# Mutating a minibinder against a Fido domain-containing protein

The target was a Fido domain-containing protein from Myxococcus fulvus.

Target sequence: MGQPASYAALLSMERLKELNARALRRSAQPIHPGQSHFDDAEATLGNAWTATMYDVAGEEMPEIVFGSYVLYYFATKQVFPDANKRTGWYAFLDVLATIDVTVNASDDEAAKFVMDIANKVIADVEGIVGWVMPRLVELKRTPVLVPTGATKLQSI

Starting minibinder: DDDDDDDDEDIAALFQAVRRAAESGDDDDEDEVARRLKRILRFNGISIRRLVRKLIKKHFEKYDVSRLEAFRMIRLLRRLARRVKRELDRE

The predicted pose of the binder on its target:
Amino acid sequence: MGQPASYAALLSMERLKELNARALRRSAQPIHPGQSHFDDAEATLGNAWTATMYDVAGEEMPEIVFGSYVLYYFATKQVFPDANKRTGWYAFLDVLATIDVTVNASDDEAAKFVMDIANKVIADVEGIVGWVMPRLVELKRTPVLVPTGATKLQSI
Amino acid sequence: DDDDDDDDEDIAALFQAVRRAAESGDDDDEDEVARRLKRILRFNGISIRRLVRKLIKKHFEKYDVSRLEAFRMIRLLRRLARRVKRELDRE
């Protein structure tokens, strides 16, 4: 079965490149991935979508599962030259946003979670879904640009 | 016209048990789901995928289950069904 183009509505390659660039801006060493890394990233999204379709059997909410496979692959593999864990986390949140949900977790909790995935303490997508499910909340965005001080940071 | 009234009663009871367990998280509620799953899987030979499809077709739309609630219920059901099926394979 061929890859449906519908995963692009959840996360496009253009958006993924933008998320990696954003993740890299927090690094002292900006890196421009070569074409082979973009091919690797596109293959990674395709593999995540294929795994999702097998996992959900076509009858479940694929967005959470797809985001979880994307996060898993980016946390455990060297897809881009740098910032793969942070890129994976940003991509995960973006996919969740397509269904108006996000993760209620502090920056420290999220960082530990992604490191647990990278270190195989959380060893598969079912473990990711299990950590995420009790933390899912509706996404409420208010585009207020006034700083409020010691409030919790936006997701990583 | 109902095609599988006896199966429909078992599926309806499973739906209610799964909804309760997904909401509460209690071990006792999960035990009830597992008991009902064992009965259905033993008697019907139905695959987990087909069981999930029957729940969606017959009950999720009827009871206006939200997408997120449905996701919680389906993931719980699949986890428990895999466990129960392993137990049945040992018998």
């Amino acid at each position: 079965m061929g890859q449906p183009a519908s995963y692009a509505a959840l996360l496009s390659m253009e958006r993924l490149k933008e998320l990696n660039a954003r993740a890299l801006r927090r690094s002292a060493q900006p890196i421009h991935p070569g074409q082979s890394h973009f091919d690797d990233a596109e293959a990674t999204l395709g593999n995540a979508w294929t795994a999702t379709m097998y996992d959900v059997a076509g009858e479940e909410m694929p967005e959470i599962v797809f985001g979880s496979y994307v996060l898993y692959y980016f946390a455990t593999k060297q897809v881009f030259p740098d910032a793969n864990k942070r890129t994976g986390w940003y991509a995960f949140l973006d996919v969740l946003a397509t269904i108006d949900v996000t993760v209620n977790a502090s920056d420290d909790e999220a960082a530990k979670f992604v490191m647990d995935i990278a270190n195989k303490v959380i060893a598969d997508v079912e473990g990711i879904v299990g950590w995420v499910m009790p933390r899912l909340v509706e996404l409420k965005r208010t585009p207020v640009l006034v700083p409020t001080g010691a409030t919790k940071l936006q997701s990583i | 016209d109902d095609d599988d009234d006896d199966d429909d009663e078992d599926i309806a009871a499973l739906f209610q048990a799964v909804r309760r367990a997904a909401e509460s998280g209690d071990d006792d509620d999960e035990d009830e789901v597992a008991r009902r799953l064992k009965r259905i899987l033993r008697f019907n030979g139905i695959s987990i995928r087909r069981l999930v499809r029957k729940l969606i077709k017959k009950h999720f739309e009827k009871y206006d289950v939200s997408r997120l609630e449905a996701f919680r219920m389906i993931r719980l059901l699949r986890r428990l069904a895999r466990r129960v099926k392993r137990e049945l394979d040992r018998e």

All structures and changes in binding described here came from computation, not from experiment.

Candidate 1. L68I+R78F decreased predicted affinity relative to the starting design. On binder helix 4, Leu68 had grazed the target's Met61, Ile64 and Leu136, while Arg78 had formed salt bridges with its Asp55 and Glu60 and a hydrogen bond to the Asp55 backbone. Phenylalanine can make neither kind of bond, but the model could not place this candidate reliably, so the cause stayed uncertain. The starting design remained the running best.

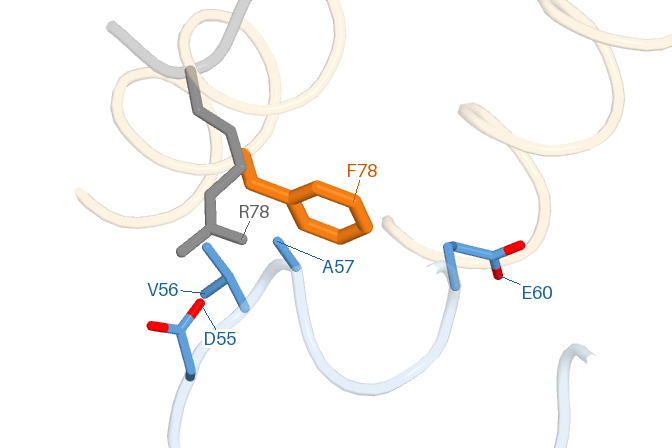
R78F beside target Asp55, Val56, Ala57 and Glu60, with the old side chain in gray, the new one in orange and target residues in blue. Here and below, any dashes link polar atoms that lie close in one sampled model; only those that persist from model to model count as bonds in the text.

Candidate 2. With R75F+R78F, predicted affinity increased greatly. Arg75, on helix 4, had formed salt bridges with target Asp55, Glu60 and Glu126. In a shifted pose, Phe75 lay against Glu126, Val129, Gly130 and Met133 on a target helix, and Phe78 against the target's Val56, Ala57 and Glu60. Binder Arg49 gained a salt bridge to target Glu59, and binder Arg67 left target Met61 and bonded to the Ile99 backbone. Burying rings on nonpolar surface probably outweighed the lost charge pairs, although R78F had not been enough alongside L68I. This candidate became the running best.

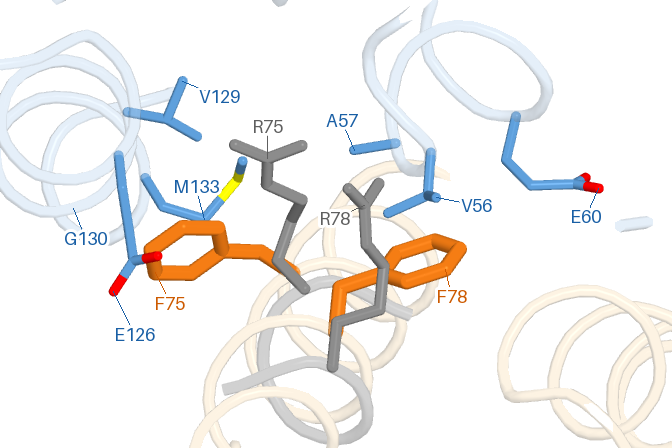
R75F+R78F with target Val56, Ala57, Glu60, Glu126, Val129, Gly130 and Met133.

Candidate 3. R67H+L68V lowered predicted affinity. Arg67, on helix 4, had hydrogen-bonded to the backbone of target Ile99 and Asp100 and paired with Glu138, whereas the shorter, mostly neutral histidine only brushed that area. Val68 kept leucine's contacts with the target strand at Leu136 and Val137, which made position 67 the likelier cause. Neither mutation was kept.

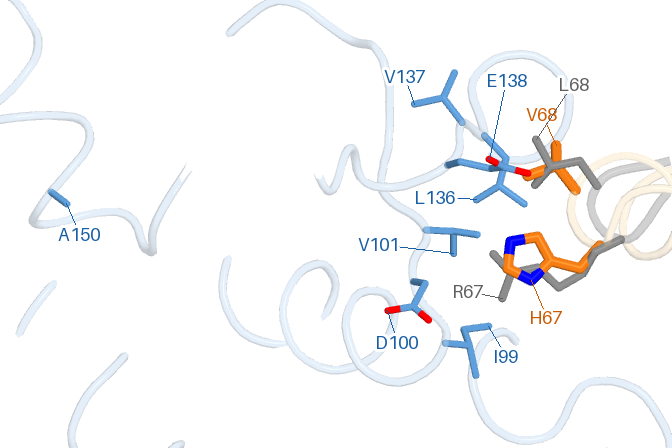
R67H+L68V with target Ile99, Asp100, Leu136, Val137 and Glu138.

Candidate 4. Predicted affinity decreased sharply with V65I+R67Y, and both were discarded. Val65, in a binder loop, had made no lasting contact with the target. Tyrosine lacks the charge that had paired Arg67 with target Glu138, a plausible explanation, though no dependable pose emerged to confirm it.

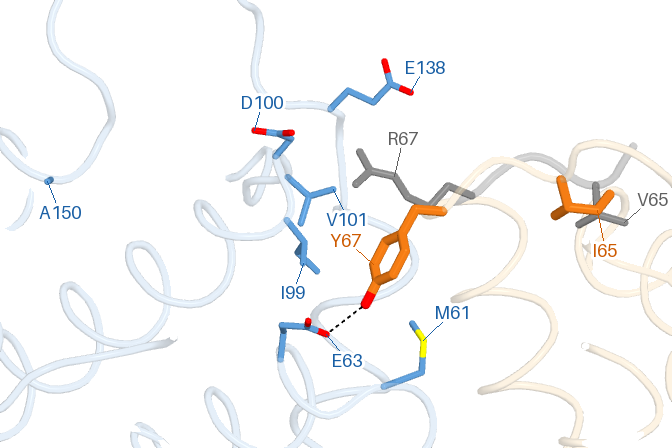
V65I+R67Y with target Ile99, Asp100 and Glu138.

Candidate 5. R53F+R82K brought a decrease in predicted affinity. Arg53, on helix 3, had formed salt bridges with target Glu59 and Glu60, while Phe53 found no stable partner. Lys82, on helix 4, preserved arginine's salt bridge to target Glu126. Elsewhere, binder Val52 met target Glu60, and binder Arg67 lost its bond to target Asp100. Removing the charge at 53 seemed the main cost, and the running best stood.

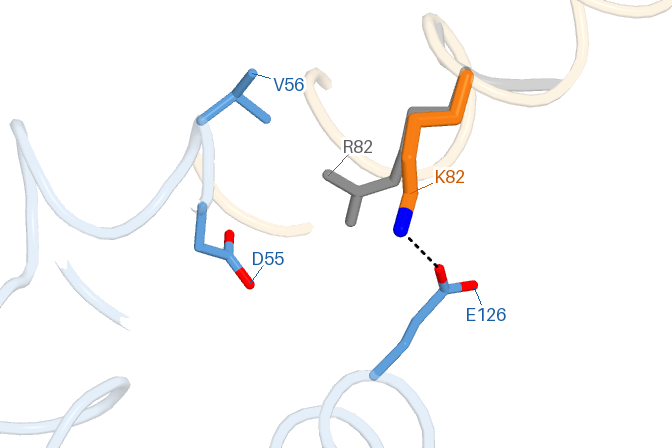
R82K with target Asp55, Val56 and Glu126.

Candidate 6. For V65I+L68S, the decrease in predicted affinity was large. Binder Leu68 had rested on target Leu136 and Val137, and a small, polar serine would cover that nonpolar strand poorly. The pose was unreliable, however, and the loop mutation V65I might also have contributed. Both were dropped.

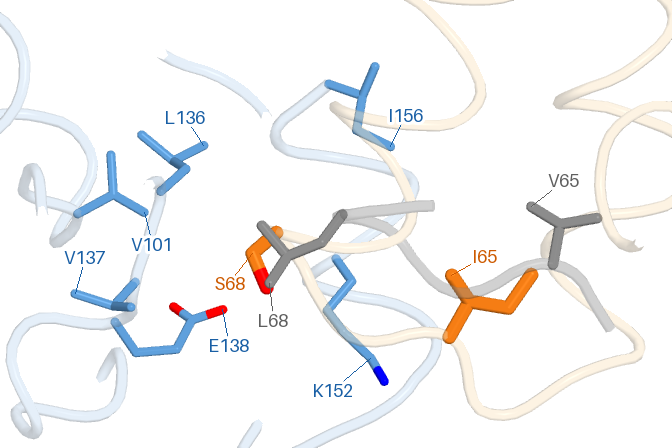
V65I+L68S with target Val101, Leu136, Val137 and Glu138.

Candidate 7. R67W+R82Y decreased predicted affinity steeply and was rejected. Both helix 4 arginines had faced target acids, Arg67 pairing with Glu138 and Arg82 with Glu126. Bulky, neutral rings could not replace those salt bridges, which may be why the model found no convincing placement.

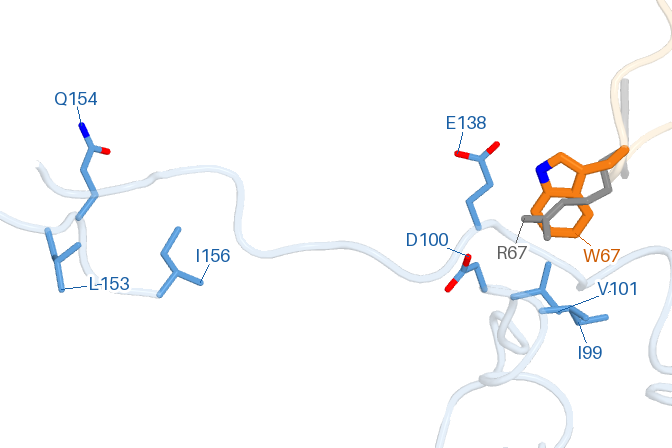
R67W with target Ile99, Asp100, Val101 and Glu138.

Candidate 8. Predicted affinity fell far below that of the running best with R49N+R67D. Arg49, on helix 3, had leaned on target Glu59 and formed a salt bridge that asparagine cannot make. Aspartate at 67 might have been repelled by target Asp100 and Glu138, but the new pose was too uncertain to tell. Neither mutation went forward.

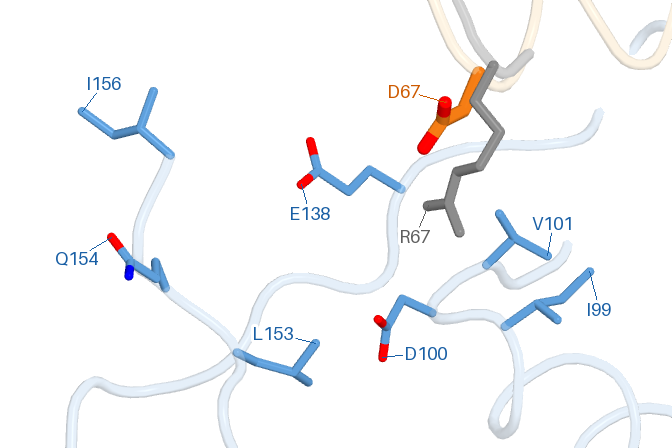
R67D with target Ile99, Asp100, Val101 and Glu138.

Candidate 9. F60N+R79L produced a large decrease in predicted affinity and was set aside. Binder Phe60, on helix 3, had no persistent target contact, and Arg79, on helix 4, had simply rested against target Glu126. These contacts did not explain so large a loss, and no trustworthy pose was obtained. Phe60 may have supported the binder's own fold.

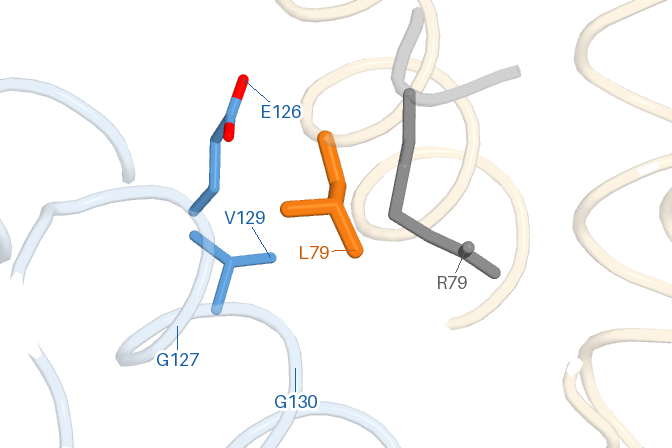
R79L with target Glu126, Gly127, Val129 and Gly130.

Candidate 10. Under R67K+F71L, predicted affinity decreased greatly. Lys67 kept the bond to the target's Ile99 backbone and paired with Asp100 instead of Glu138. Phe71, on helix 4, had spanned target Met61, Ile64, Ile99, Met133 and Leu136, but leucine reached only the methionines. The smaller side chain probably left this hydrophobic patch underfilled. The running best was unchanged.

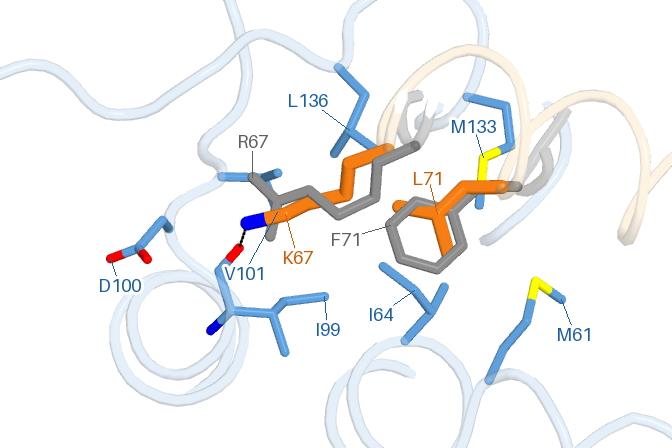
R67K+F71L with target Met61, Ile64, Ile99, Asp100, Met133 and Leu136.

Candidate 11. R67M+F75V cut predicted affinity heavily, and neither was retained. Methionine lacks the charged group that Arg67 had offered target Ile99, Asp100 and Glu138. Valine was probably too short to cover target Val129, Gly130 and Met133 as Phe75 had. Without a credible pose, either loss could have been responsible.

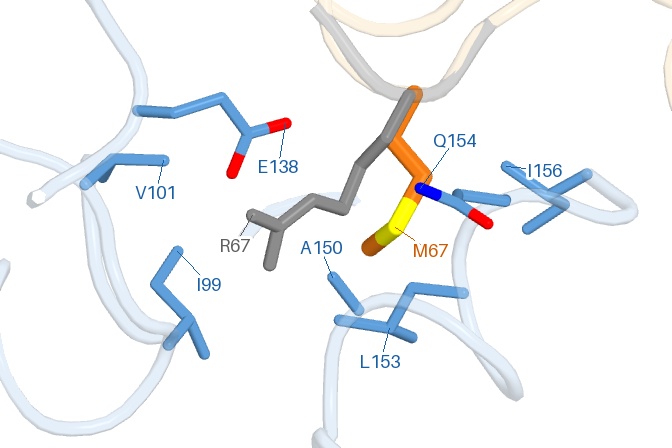
R67M, laid onto the earlier design's pose, with target Ile99, Val101 and Glu138.

Candidate 12. A large decrease in predicted affinity followed R53M+F75Y. Methionine removed the charge with which binder Arg53 had engaged target Glu59 and Glu60. Tyrosine kept the ring at 75 but added a hydroxyl, perhaps a poor fit on the largely nonpolar surface around target Val129 and Met133. The placement was unresolved, and the pair was discarded.

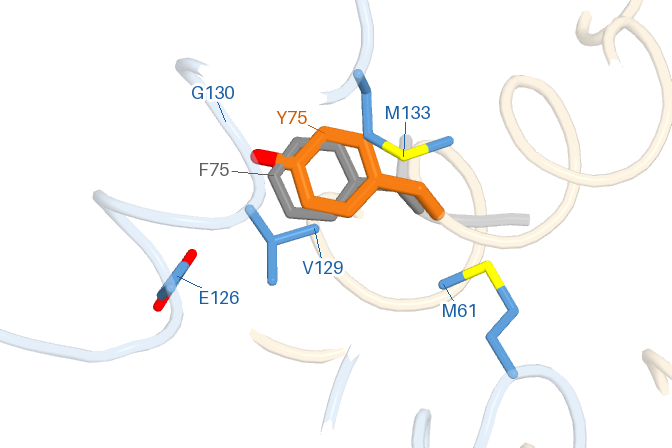
F75Y with target Met61, Glu126, Val129, Gly130 and Met133.

Candidate 13. R49K+R82K increased predicted affinity. Lys49, on helix 3, gave up arginine's salt bridge to target Glu59 and settled against the target's loop residue Val56, while Lys82 maintained the salt bridge to target Glu126. Lysine's flexible carbon chain may have suited the valine. Still, R82K had also appeared in candidate 5 and neither mutation was tested alone, so the credit could not be divided. Both were carried into the new running best.

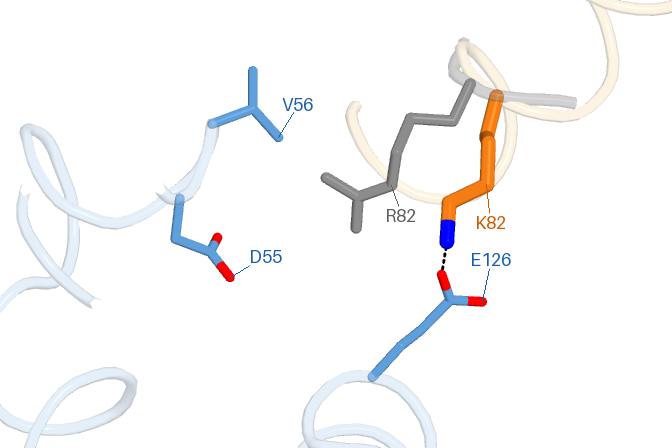
R82K with target Asp55, Val56 and Glu126.

Candidate 14. I56R+R79K left predicted affinity essentially unchanged. Binder Ile56, on helix 3, had only skimmed target Glu60, whereas arginine formed a salt bridge with it, and binder Val52 also came into contact. Lys79 rested on target Glu126 as arginine had. The new charge pair may have gained little over interactions with water, and the running best stayed in place.

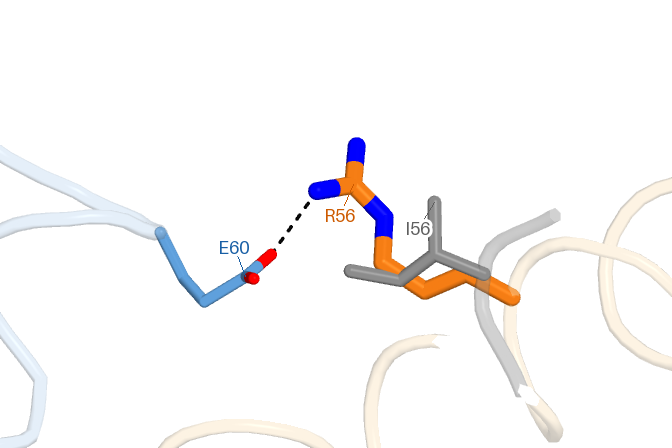
I56R with target Glu60.

Candidate 15. Predicted affinity decreased greatly with K49N+F71L. Asn49 exchanged lysine's packing on target Val56 for hydrogen bonds to that residue's backbone and to Glu59. Leu71 retained only target Met61 from phenylalanine's broad patch, and binder Phe75 gained contact with Met61 while losing Glu126. As in candidate 10, a shrunken hydrophobic contact was the likely cause. Both mutations were rejected.

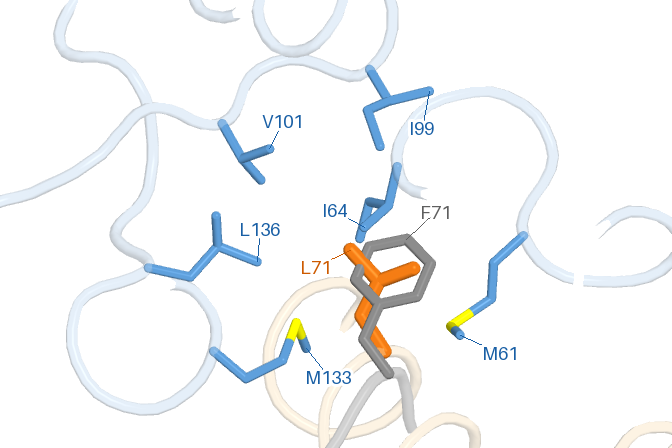
F71L with target Met61, Ile64, Ile99, Met133 and Leu136.

Candidate 16. R72L+F75A caused a steep decrease in predicted affinity and was not kept. Arg72, on helix 4, had lain on target Met133 and hydrogen-bonded to the backbone of Met133 and Leu136, which a leucine side chain cannot do. Alanine removed the ring that had covered target Val129 and Gly130. Both losses plausibly mattered, though the model settled on no reliable pose.

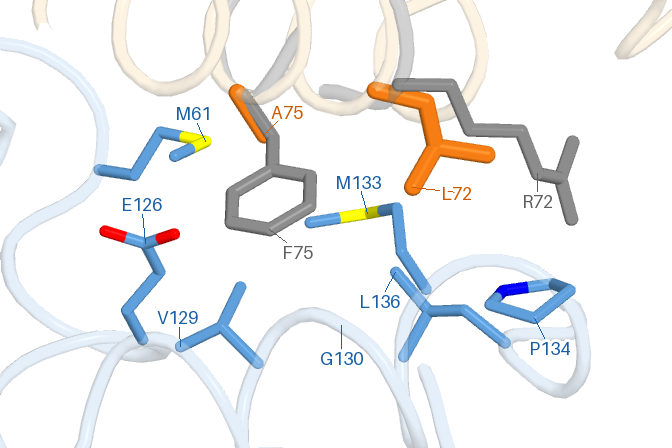
R72L+F75A, laid onto the earlier design's pose, with target Val129, Gly130, Met133 and Leu136.

The best design overall was candidate 13, carrying R49K+R75F+R78F+R82K. Its interface was confidently modelled, and its predicted affinity was far above that of the start.

Final sequence: DDDDDDDDEDIAALFQAVRRAAESGDDDDEDEVARRLKRILRFNGISIKRLVRKLIKKHFEKYDVSRLEAFRMIFLLFRLAKRVKRELDRE

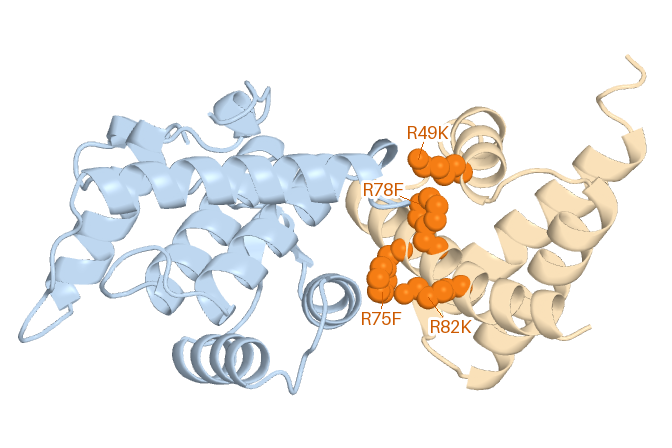
The final complex, with the target in pale blue, the binder in pale orange and side chains that differ from the start as orange spheres.

Against this target, the predictions favored a row of phenylalanines on binder helix 4: Phe71 on the target's Met61, Ile64, Ile99, Met133 and Leu136, Phe75 on its Val129, Gly130 and Met133, and Phe78 on its Val56 and Ala57. Binder Leu68 extended this nonpolar face to target Leu136 and Val137. Around it, they favored long, positive side chains, with Arg67 and Arg72 bonding to the target backbone, Arg53 and Lys82 pairing with target Glu59 and Glu126, and Lys49 lying on target Val56.

Because mutations always came in pairs, the lessons for single positions remained inferences. The predictions argued against shrinking binder Leu68, Phe71 or Phe75, adding a hydroxyl at 75, removing the charge at 53 or 72, and replacing Arg67, where even lysine came only in a weaker candidate.